# A nanobody against the two-helix face of a DNA ligase

The binder covers two helices and a neighbouring loop of a DNA ligase from Daejeonella sp., in a sequence that may be just one domain of the enzyme. Hydrophobic side chains lie between the helices, bordered by glutamates and lysines.

Target sequence: MEGKTFLFTGTLTLFTRDEAEEIVEKNGGRNISGVSKNLNYLVVGEKAGSKLKKAKEIGTITIINEEEFMKLVN

Starting nanobody: EVQLVESGGGLVQPGGSLRLSCAASGRTYLIIRVGWFRQAPGQEREFVALIKPLLDRTDYSDSAKGRFTISRDNAKNTVYLQMNSLKPEDTGVYFCAAGLRKDGLYDYWGQGTQVTVSS

A model of the two together, with the target as the first chain:
């Protein structure tokens, strides 16, 4: 996942937001603050809202759940 | 579904060492935390050590600090507990446990391995 950009949205069950972001950095990824064409992965926890809708509208963002995120990093 | 199997227990003299292994199988990518616990007869199960492998973090009970080291084999789904300077009060059944949630609870438990420290 080297050089890939990540954003977490919704309520995470596996990690705190800070822990999830630390894991991204430890694996060579980057955290970014908004949904844009620069975003590679949107990781969706429970009760995701407007960021998920925006990511679907842009169409180039890979949308994954927390289990799929775990497969990338663990 | 995760399964855990402990090994490496045995009889050892005071001052000796043992290395316990916790082999995980199944959907092991879900594991965010592995802990070691121990239980002597008539006692409550007590925390010994934990590792959060994705965060490179460990924590130890007061009784384990300086004597025990928890680690993970990067090539395997195995967590180790290196126990040095063993004392009779370390005697008990040692369990490994795996947590899949940030709540600090453990969802899967092994069957345990006996450690006996006696002259």
């Amino acid at each position: 996942m080297e050089g890939k950009t990540f954003l977490f949205t919704g309520t995470l069950t596996l990690f705190t937001r800070d822990e999830a972001e630390e894991i991204v950095e430890k694996n060579g990824g980057r955290n970014i603050s908004g949904v844009s064409k620069n975003l590679n992965y949107l990781v969706v926890g429970e009760k995701a809202g407007s960021k998920l809708k925006k990511a679907k509208e842009i169409g180039t963002i890979t949308i994954i759940n927390e289990e799929e995120f775990m497969k990338l990093v663990n | 579904e995760v399964q855990l199997v402990e090994s490496g227990g045995g009889l050892v003299q005071p001052g000796g060492s043992l290395r316990l292994s916790c082999a995980a199988s199944g959907r092991t990518y879900l594991i965010i935390r592995v802990g070691w616990f121990r239980q002597a007869p008539g006692q409550e199960r007590e925390f010994v050590a934990l590792i959060k492998p994705l965060l490179d973090r460990t924590d130890y009970s007061d009784s384990a600090k300086g004597r025990f080291t928890i680690s993970r084999d990067n090539a395997k789904n195995t967590v180790y507990l290196q126990m040095n300077s063993l004392k009779p009060e370390d005697t008990g059944v040692y369990f490994c446990a795996a947590g899949l949630r940030k709540d600090g609870l453990y969802d899967y438990w092994g069957q345990g391995t006996q450690v006996t420290v006696s002259s």

Numbering is sequential along each chain and follows no antibody scheme. All structures and binding outcomes here come from computation, and none has been measured.

The binder's CDR1 meets the helix carrying target E67, M70 and K71, along with the terminal N74. CDR2 lies against target E19, E22, I23 and K26 on the other helix, and CDR3 reaches the loop from L12 to F15. Every change is in the binder, and each candidate is compared with the parent sequence, the best design up to that point.

## The three loops on the target

Y29F + K102T is much less likely to bind, by the model. In the parent, binder Y29 hydrogen-bonds to target E67 and rests against E67 and K71, while binder K102 lies along T13, L14 and F15 and bonds to the loop's backbone. Phenylalanine lacks the hydroxyl and threonine the reach, so either could matter. The model cannot place this candidate reliably, leaving its new contacts unknown.

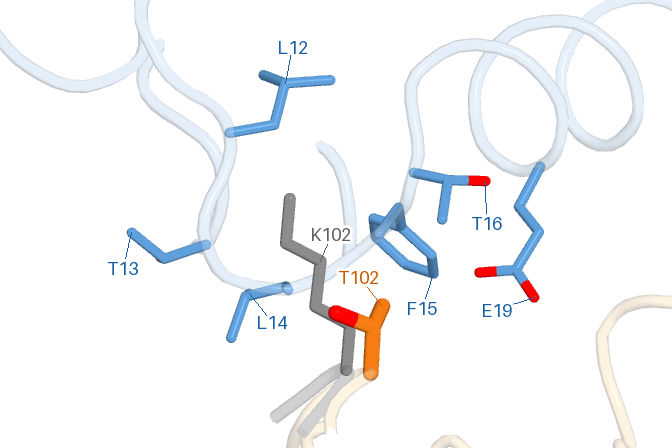
K102T beside target L12 to T16 and E19, with the old side chain gray, the new one orange and target residues blue, as in all close-ups. Here and below, any dashes link polar atoms that lie close in one sampled model; a bond that most other predictions lack is treated as absent in the text.

Predicted affinity is far lower for Y29G + L55V, which also has no dependable placement. Glycine removes the ring at 29 and loosens the backbone that bonds to target N74. Valine shortens a side chain that covered target E19, E22 and I23, so both sites plausibly lose packing.

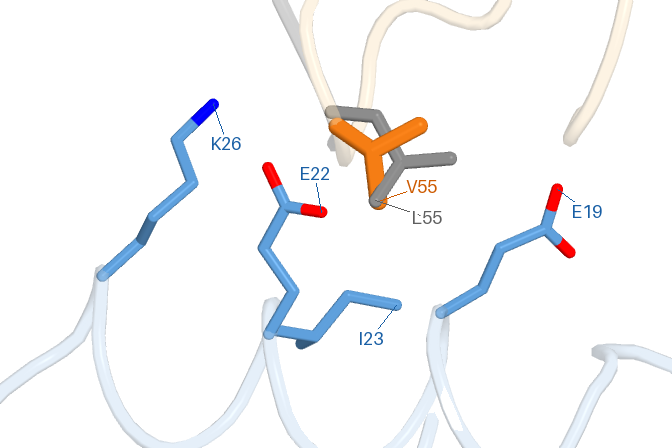
L55V near target E19, E22, I23 and K26.

With Y29G + R57L, predicted affinity is again much lower, and the binding geometry is uncertain. Besides losing the tyrosine, the binder gives up the charge through which R57 forms a salt bridge with target E22.

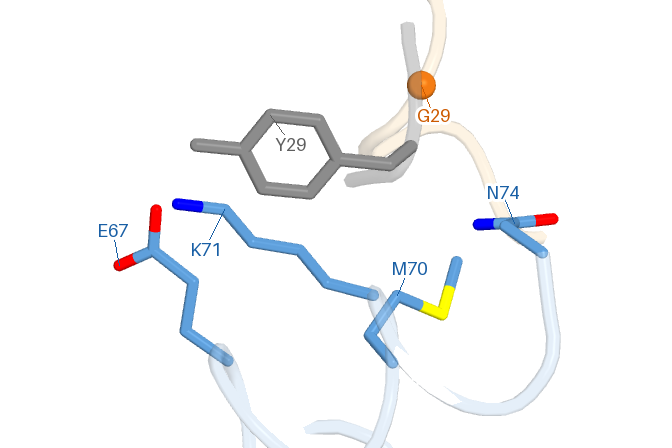
Y29G near target E67, M70, K71 and N74.

## CDR2 between the helices

The model rates L54S + L55N + L100K much less likely to bind. Binder L54 normally nestles among target F15, I23, M70, V73 and N74, with L55 alongside, whereas L100 only grazes target L14. No trustworthy complex emerges, but small polar side chains would be expected to cover this greasy patch poorly.

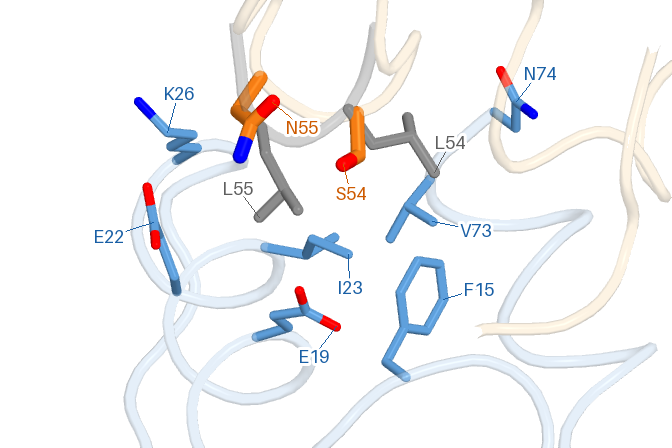
L54S + L55N, laid onto the parent's pose, near target F15, E19, E22, I23 and V73.

R27K + L54Y has plainly lower predicted affinity and cannot be positioned with confidence. Lysine keeps the charge that binder R27 offers target E67, though with different geometry. Tyrosine may be too bulky for the leucine's place between the helices.

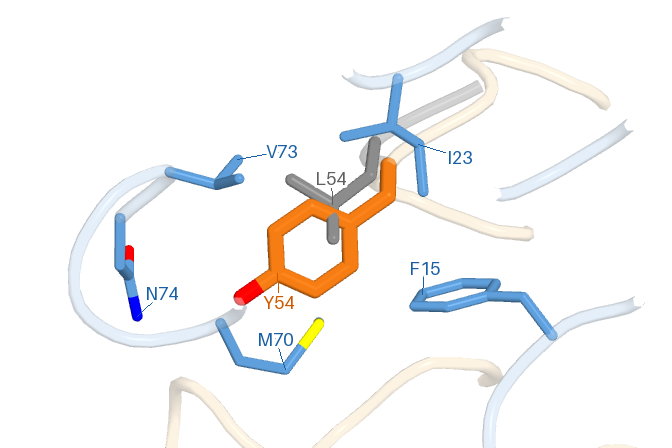
L54Y among target F15, I23, M70, V73 and N74.

## The charged rim

Y29D + R57K is far less likely to bind, by the model, and its orientation is unresolved. Aspartate would put a negative charge near target E67, the tyrosine's former partner. Lysine at 57 could in principle still pair with target E22, which makes the aspartate the likelier culprit.

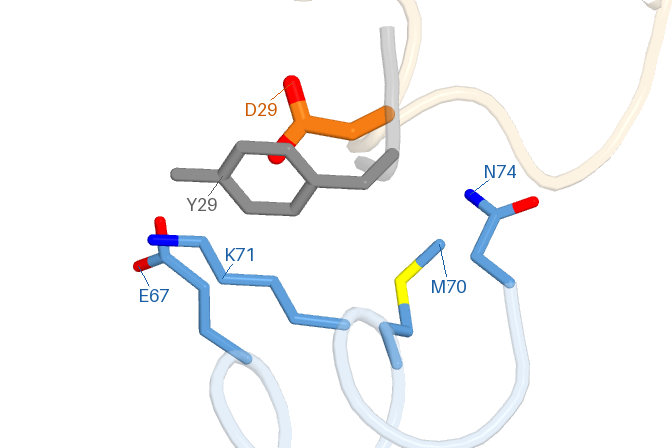
Y29D near target E67, M70, K71 and N74.

For L30S + D56Y + L100I, predicted affinity is plainly higher, and this becomes the parent sequence. Binder position 56 trades a salt bridge with target K26 for packing against it, a role that suits a ring lying along a lysine's hydrocarbon stem. Position 30 leaves target E67 and just brushes M70, while 100 still only grazes L14.

Nearby, the backbones of binder L54 and L55 gain hydrogen bonds to target N27 and K26 respectively, although K102 loses its backbone bond with target T13. Better seating of CDR2 may explain the gain, but no single change can be credited.

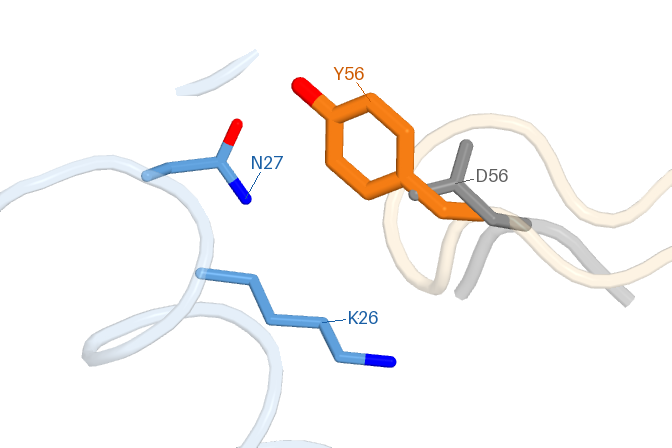
D56Y beside target K26 and N27.

On this new parent, Y29D + L54Y gives much lower predicted affinity and no reliable complex. It again combines an acid near target E67 with a large ring where the leucine fits against I23, M70 and V73, and their effects cannot be separated.

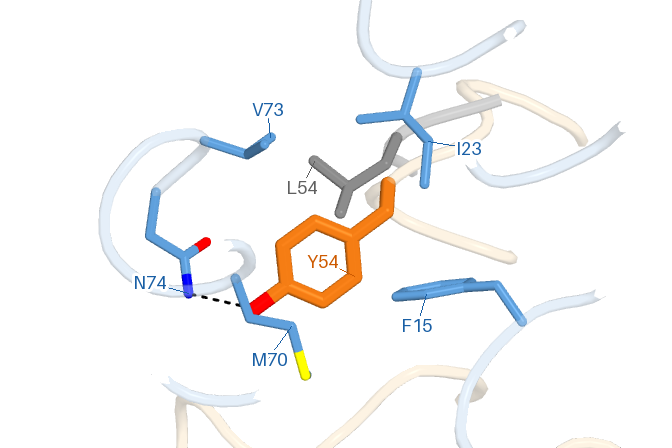
L54Y against target F15, I23, M70, V73 and N74.

## CDR3 and the target loop

Y56I + K102Y is plainly less likely to bind, by the model. Isoleucine at 56 still lies against target K26. Tyrosine at 102 retains contact with target L14, but loses the lysine's packing with T13 and F15 and its hydrogen bond to the L12 backbone. That thinner hold on the loop is a plausible cause.

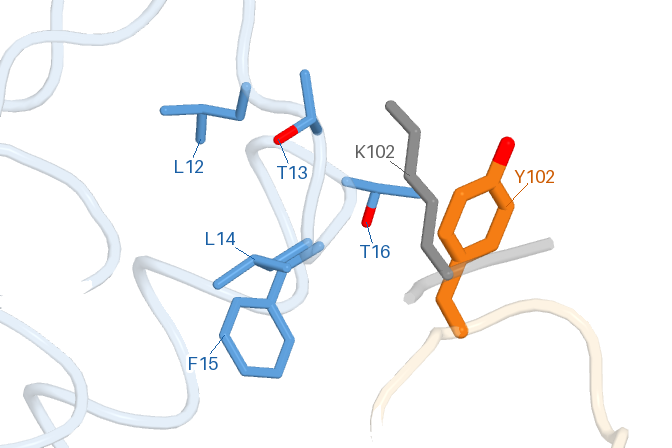
K102Y beside the target loop from L12 to T16.

Predicted affinity is far lower with Y29A + I31F + K102W, for which the model finds no convincing arrangement. Alanine strips away the ring beside target E67, and tryptophan puts rigid bulk where a flexible lysine followed the loop. Binder I31 bonds to target N74 through its backbone, so any effect of phenylalanine there may be indirect.

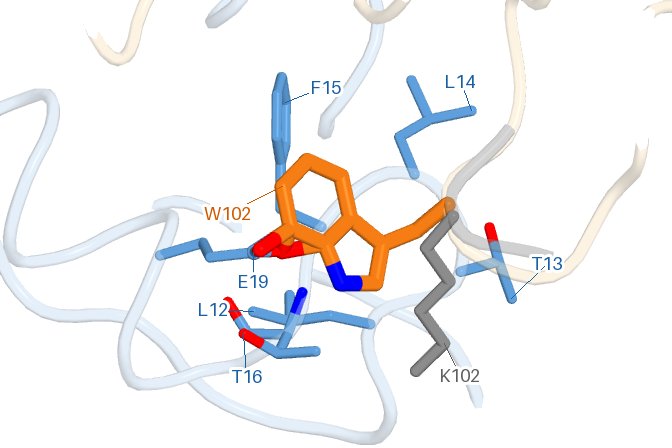
K102W near target L12 to T16 and E19.

## CDR1 and CDR2 along the helices

T28S + L55I is much less likely to bind, by the model, and has no secure placement. Binder T28 hardly reaches target N74, and isoleucine is as hydrophobic as leucine, so the contacts explain little. Branching next to the backbone may disturb how 55 fits over target E19, E22 and I23 or bonds to K26.

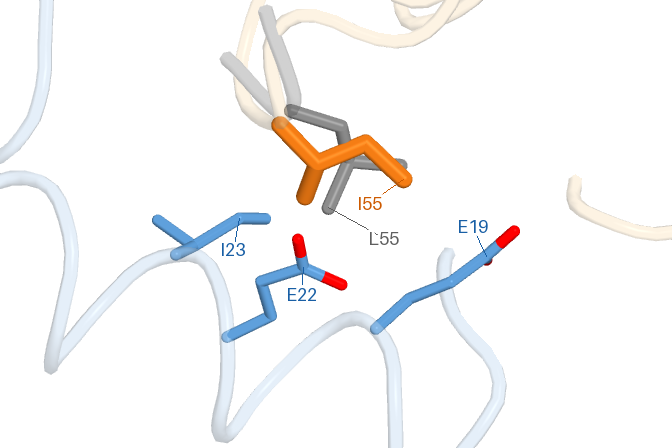
L55I near target E19, E22 and I23.

Y29S + L54Q + Y56N brings far lower predicted affinity, with the geometry left undetermined. Polar side chains replace those that rest on target E67 and K71, on I23, M70 and V73, and on K26. Hydrogen-bonding groups apparently cannot make up for that much lost nonpolar surface.

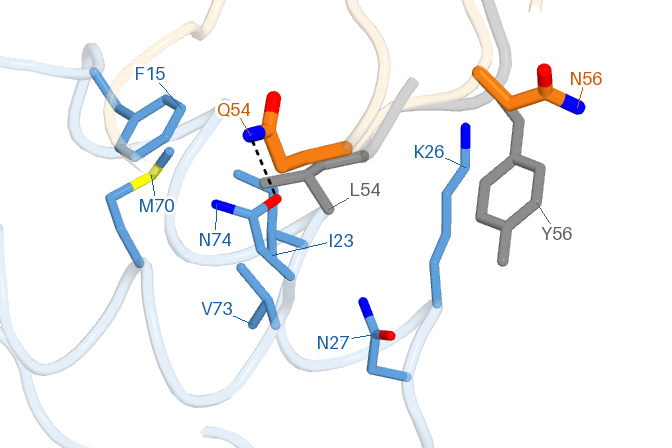
L54Q + Y56N near target I23, K26, N27, M70 and V73.

The model makes Y29F + S30T much less likely to bind and cannot settle its position. Binder S30 has only a glancing contact with target M70, and phenylalanine preserves the ring at 29. This points toward the tyrosine's hydroxyl and its bond to target E67, though an effect of threonine on the loop is not excluded.

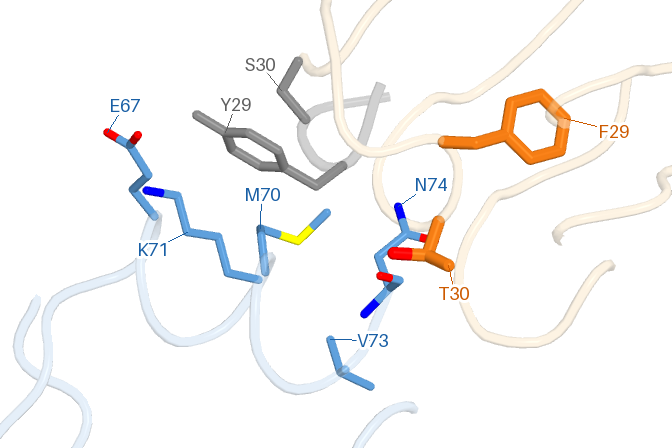
Y29F + S30T, laid onto the parent's pose, near target E67, M70, K71 and N74.

For Y29V + L55N, predicted affinity is much lower and the complex is again uncertain. Valine offers neither a ring for target K71 nor a hydroxyl for E67, and asparagine brings a polar amide next to target I23.

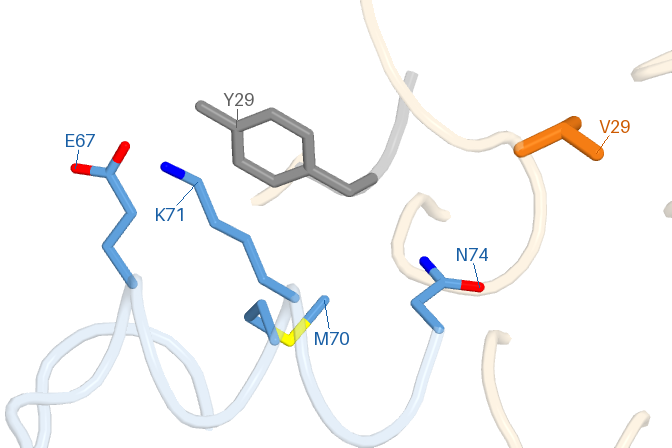
Y29V, laid onto the parent's pose, near target E67, M70, K71 and N74.

L54V + K102R is plainly less likely to bind, by the model. Valine touches target F15 and keeps I23, V73 and N74, but no longer reaches M70 or bonds to N27. Arginine stays against target L14 and F15, leaves T13, and hydrogen-bonds to the backbone of F15 instead of L12.

Elsewhere, binder L55 gains target F15 but loses E22, R57 gains a salt bridge with E19, and I32 loses M70. The shorter valine may span the helices less well, although the arginine could also contribute.

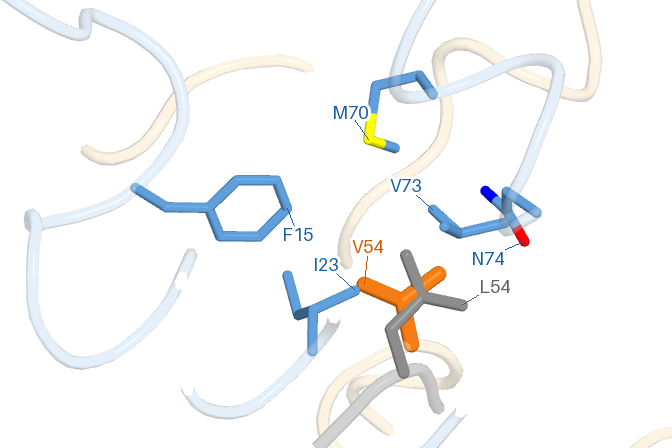
L54V among target F15, I23, M70, V73 and N74.

Y29E + I31L has far lower predicted affinity and yields no credible complex. Glutamate, like aspartate, would face the negative charge of target E67 without the tyrosine's ring. Leucine at 31 could in principle keep the backbone bond to target N74.

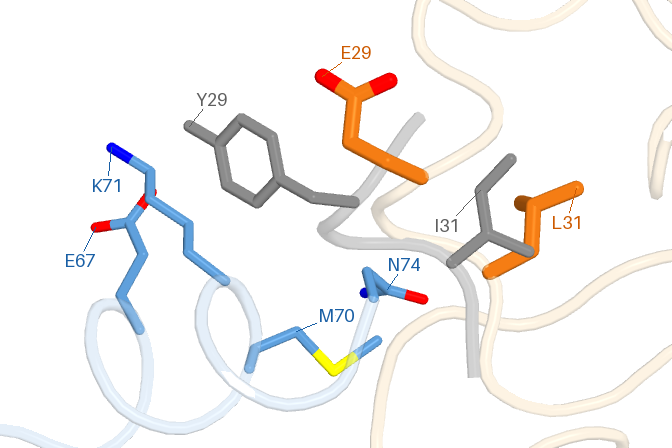
Y29E + I31L near target E67, M70, K71 and N74.

L55F + I100V is plainly more likely to bind, by the model, and is carried forward. Phenylalanine keeps the leucine's contacts with target E19, E22 and I23 and the backbone bond to K26, and extends to target F15. Position 100 remains marginal at target L14. Binder I32 loses target M70, and K102 its bond to the L12 backbone. Added aromatic packing is the likelier source of the gain, though L55F is not tested alone.

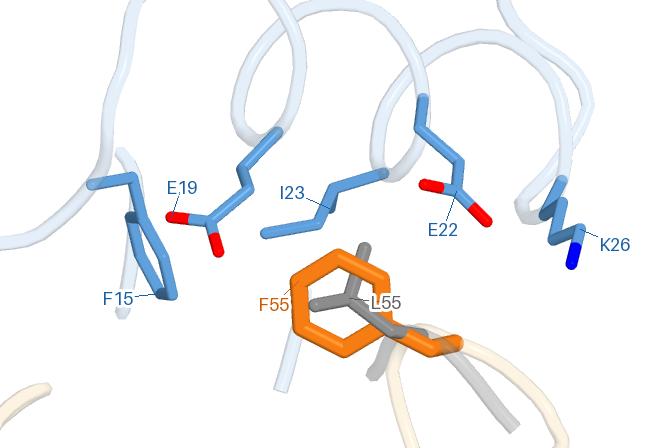
L55F against target F15, E19, E22, I23 and K26.

## What this surface wants

The best design overall carries L30S + L55F + D56Y + L100V relative to the start. Its predicted affinity is far higher, and the model is moderately confident in the interface.

Final nanobody: EVQLVESGGGLVQPGGSLRLSCAASGRTYSIIRVGWFRQAPGQEREFVALIKPLFYRTDYSDSAKGRFTISRDNAKNTVYLQMNSLKPEDTGVYFCAAGVRKDGLYDYWGQGTQVTVSS

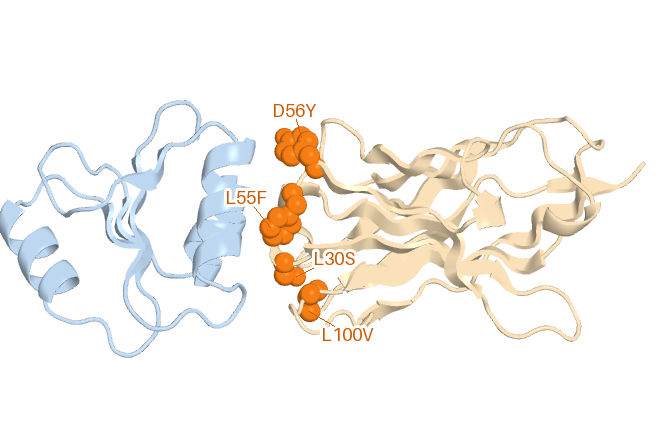
The final complex, with the target pale blue, the binder pale orange and side chains that differ from the start as orange spheres.

The predictions favor a hydrophobic CDR2 centre: leucine at binder 54 between target I23, M70 and V73, phenylalanine at 55 reaching F15, and tyrosine at 56 along K26, with backbone bonds to K26 and N27. In CDR1 they favor tyrosine at 29, whose hydroxyl meets target E67 and whose ring lies by M70 and K71.

Around this centre, the favored design keeps binder R27 and R57 paired with target E67 and E22, although R57 also sits near the like charge of K26. Binder R72 and the backbones of 29 and 31 hold target N74, I32 meets F15, and K102 lies along L14 and F15. Positions 30 and 100 contribute little direct contact.

The predictions argue against replacing Y29, making 54 smaller, bulkier or polar, putting polar or beta-branched residues at 55, and exchanging K102 for threonine, arginine or a ring. Since every candidate combines changes, each of these preferences remains an inference.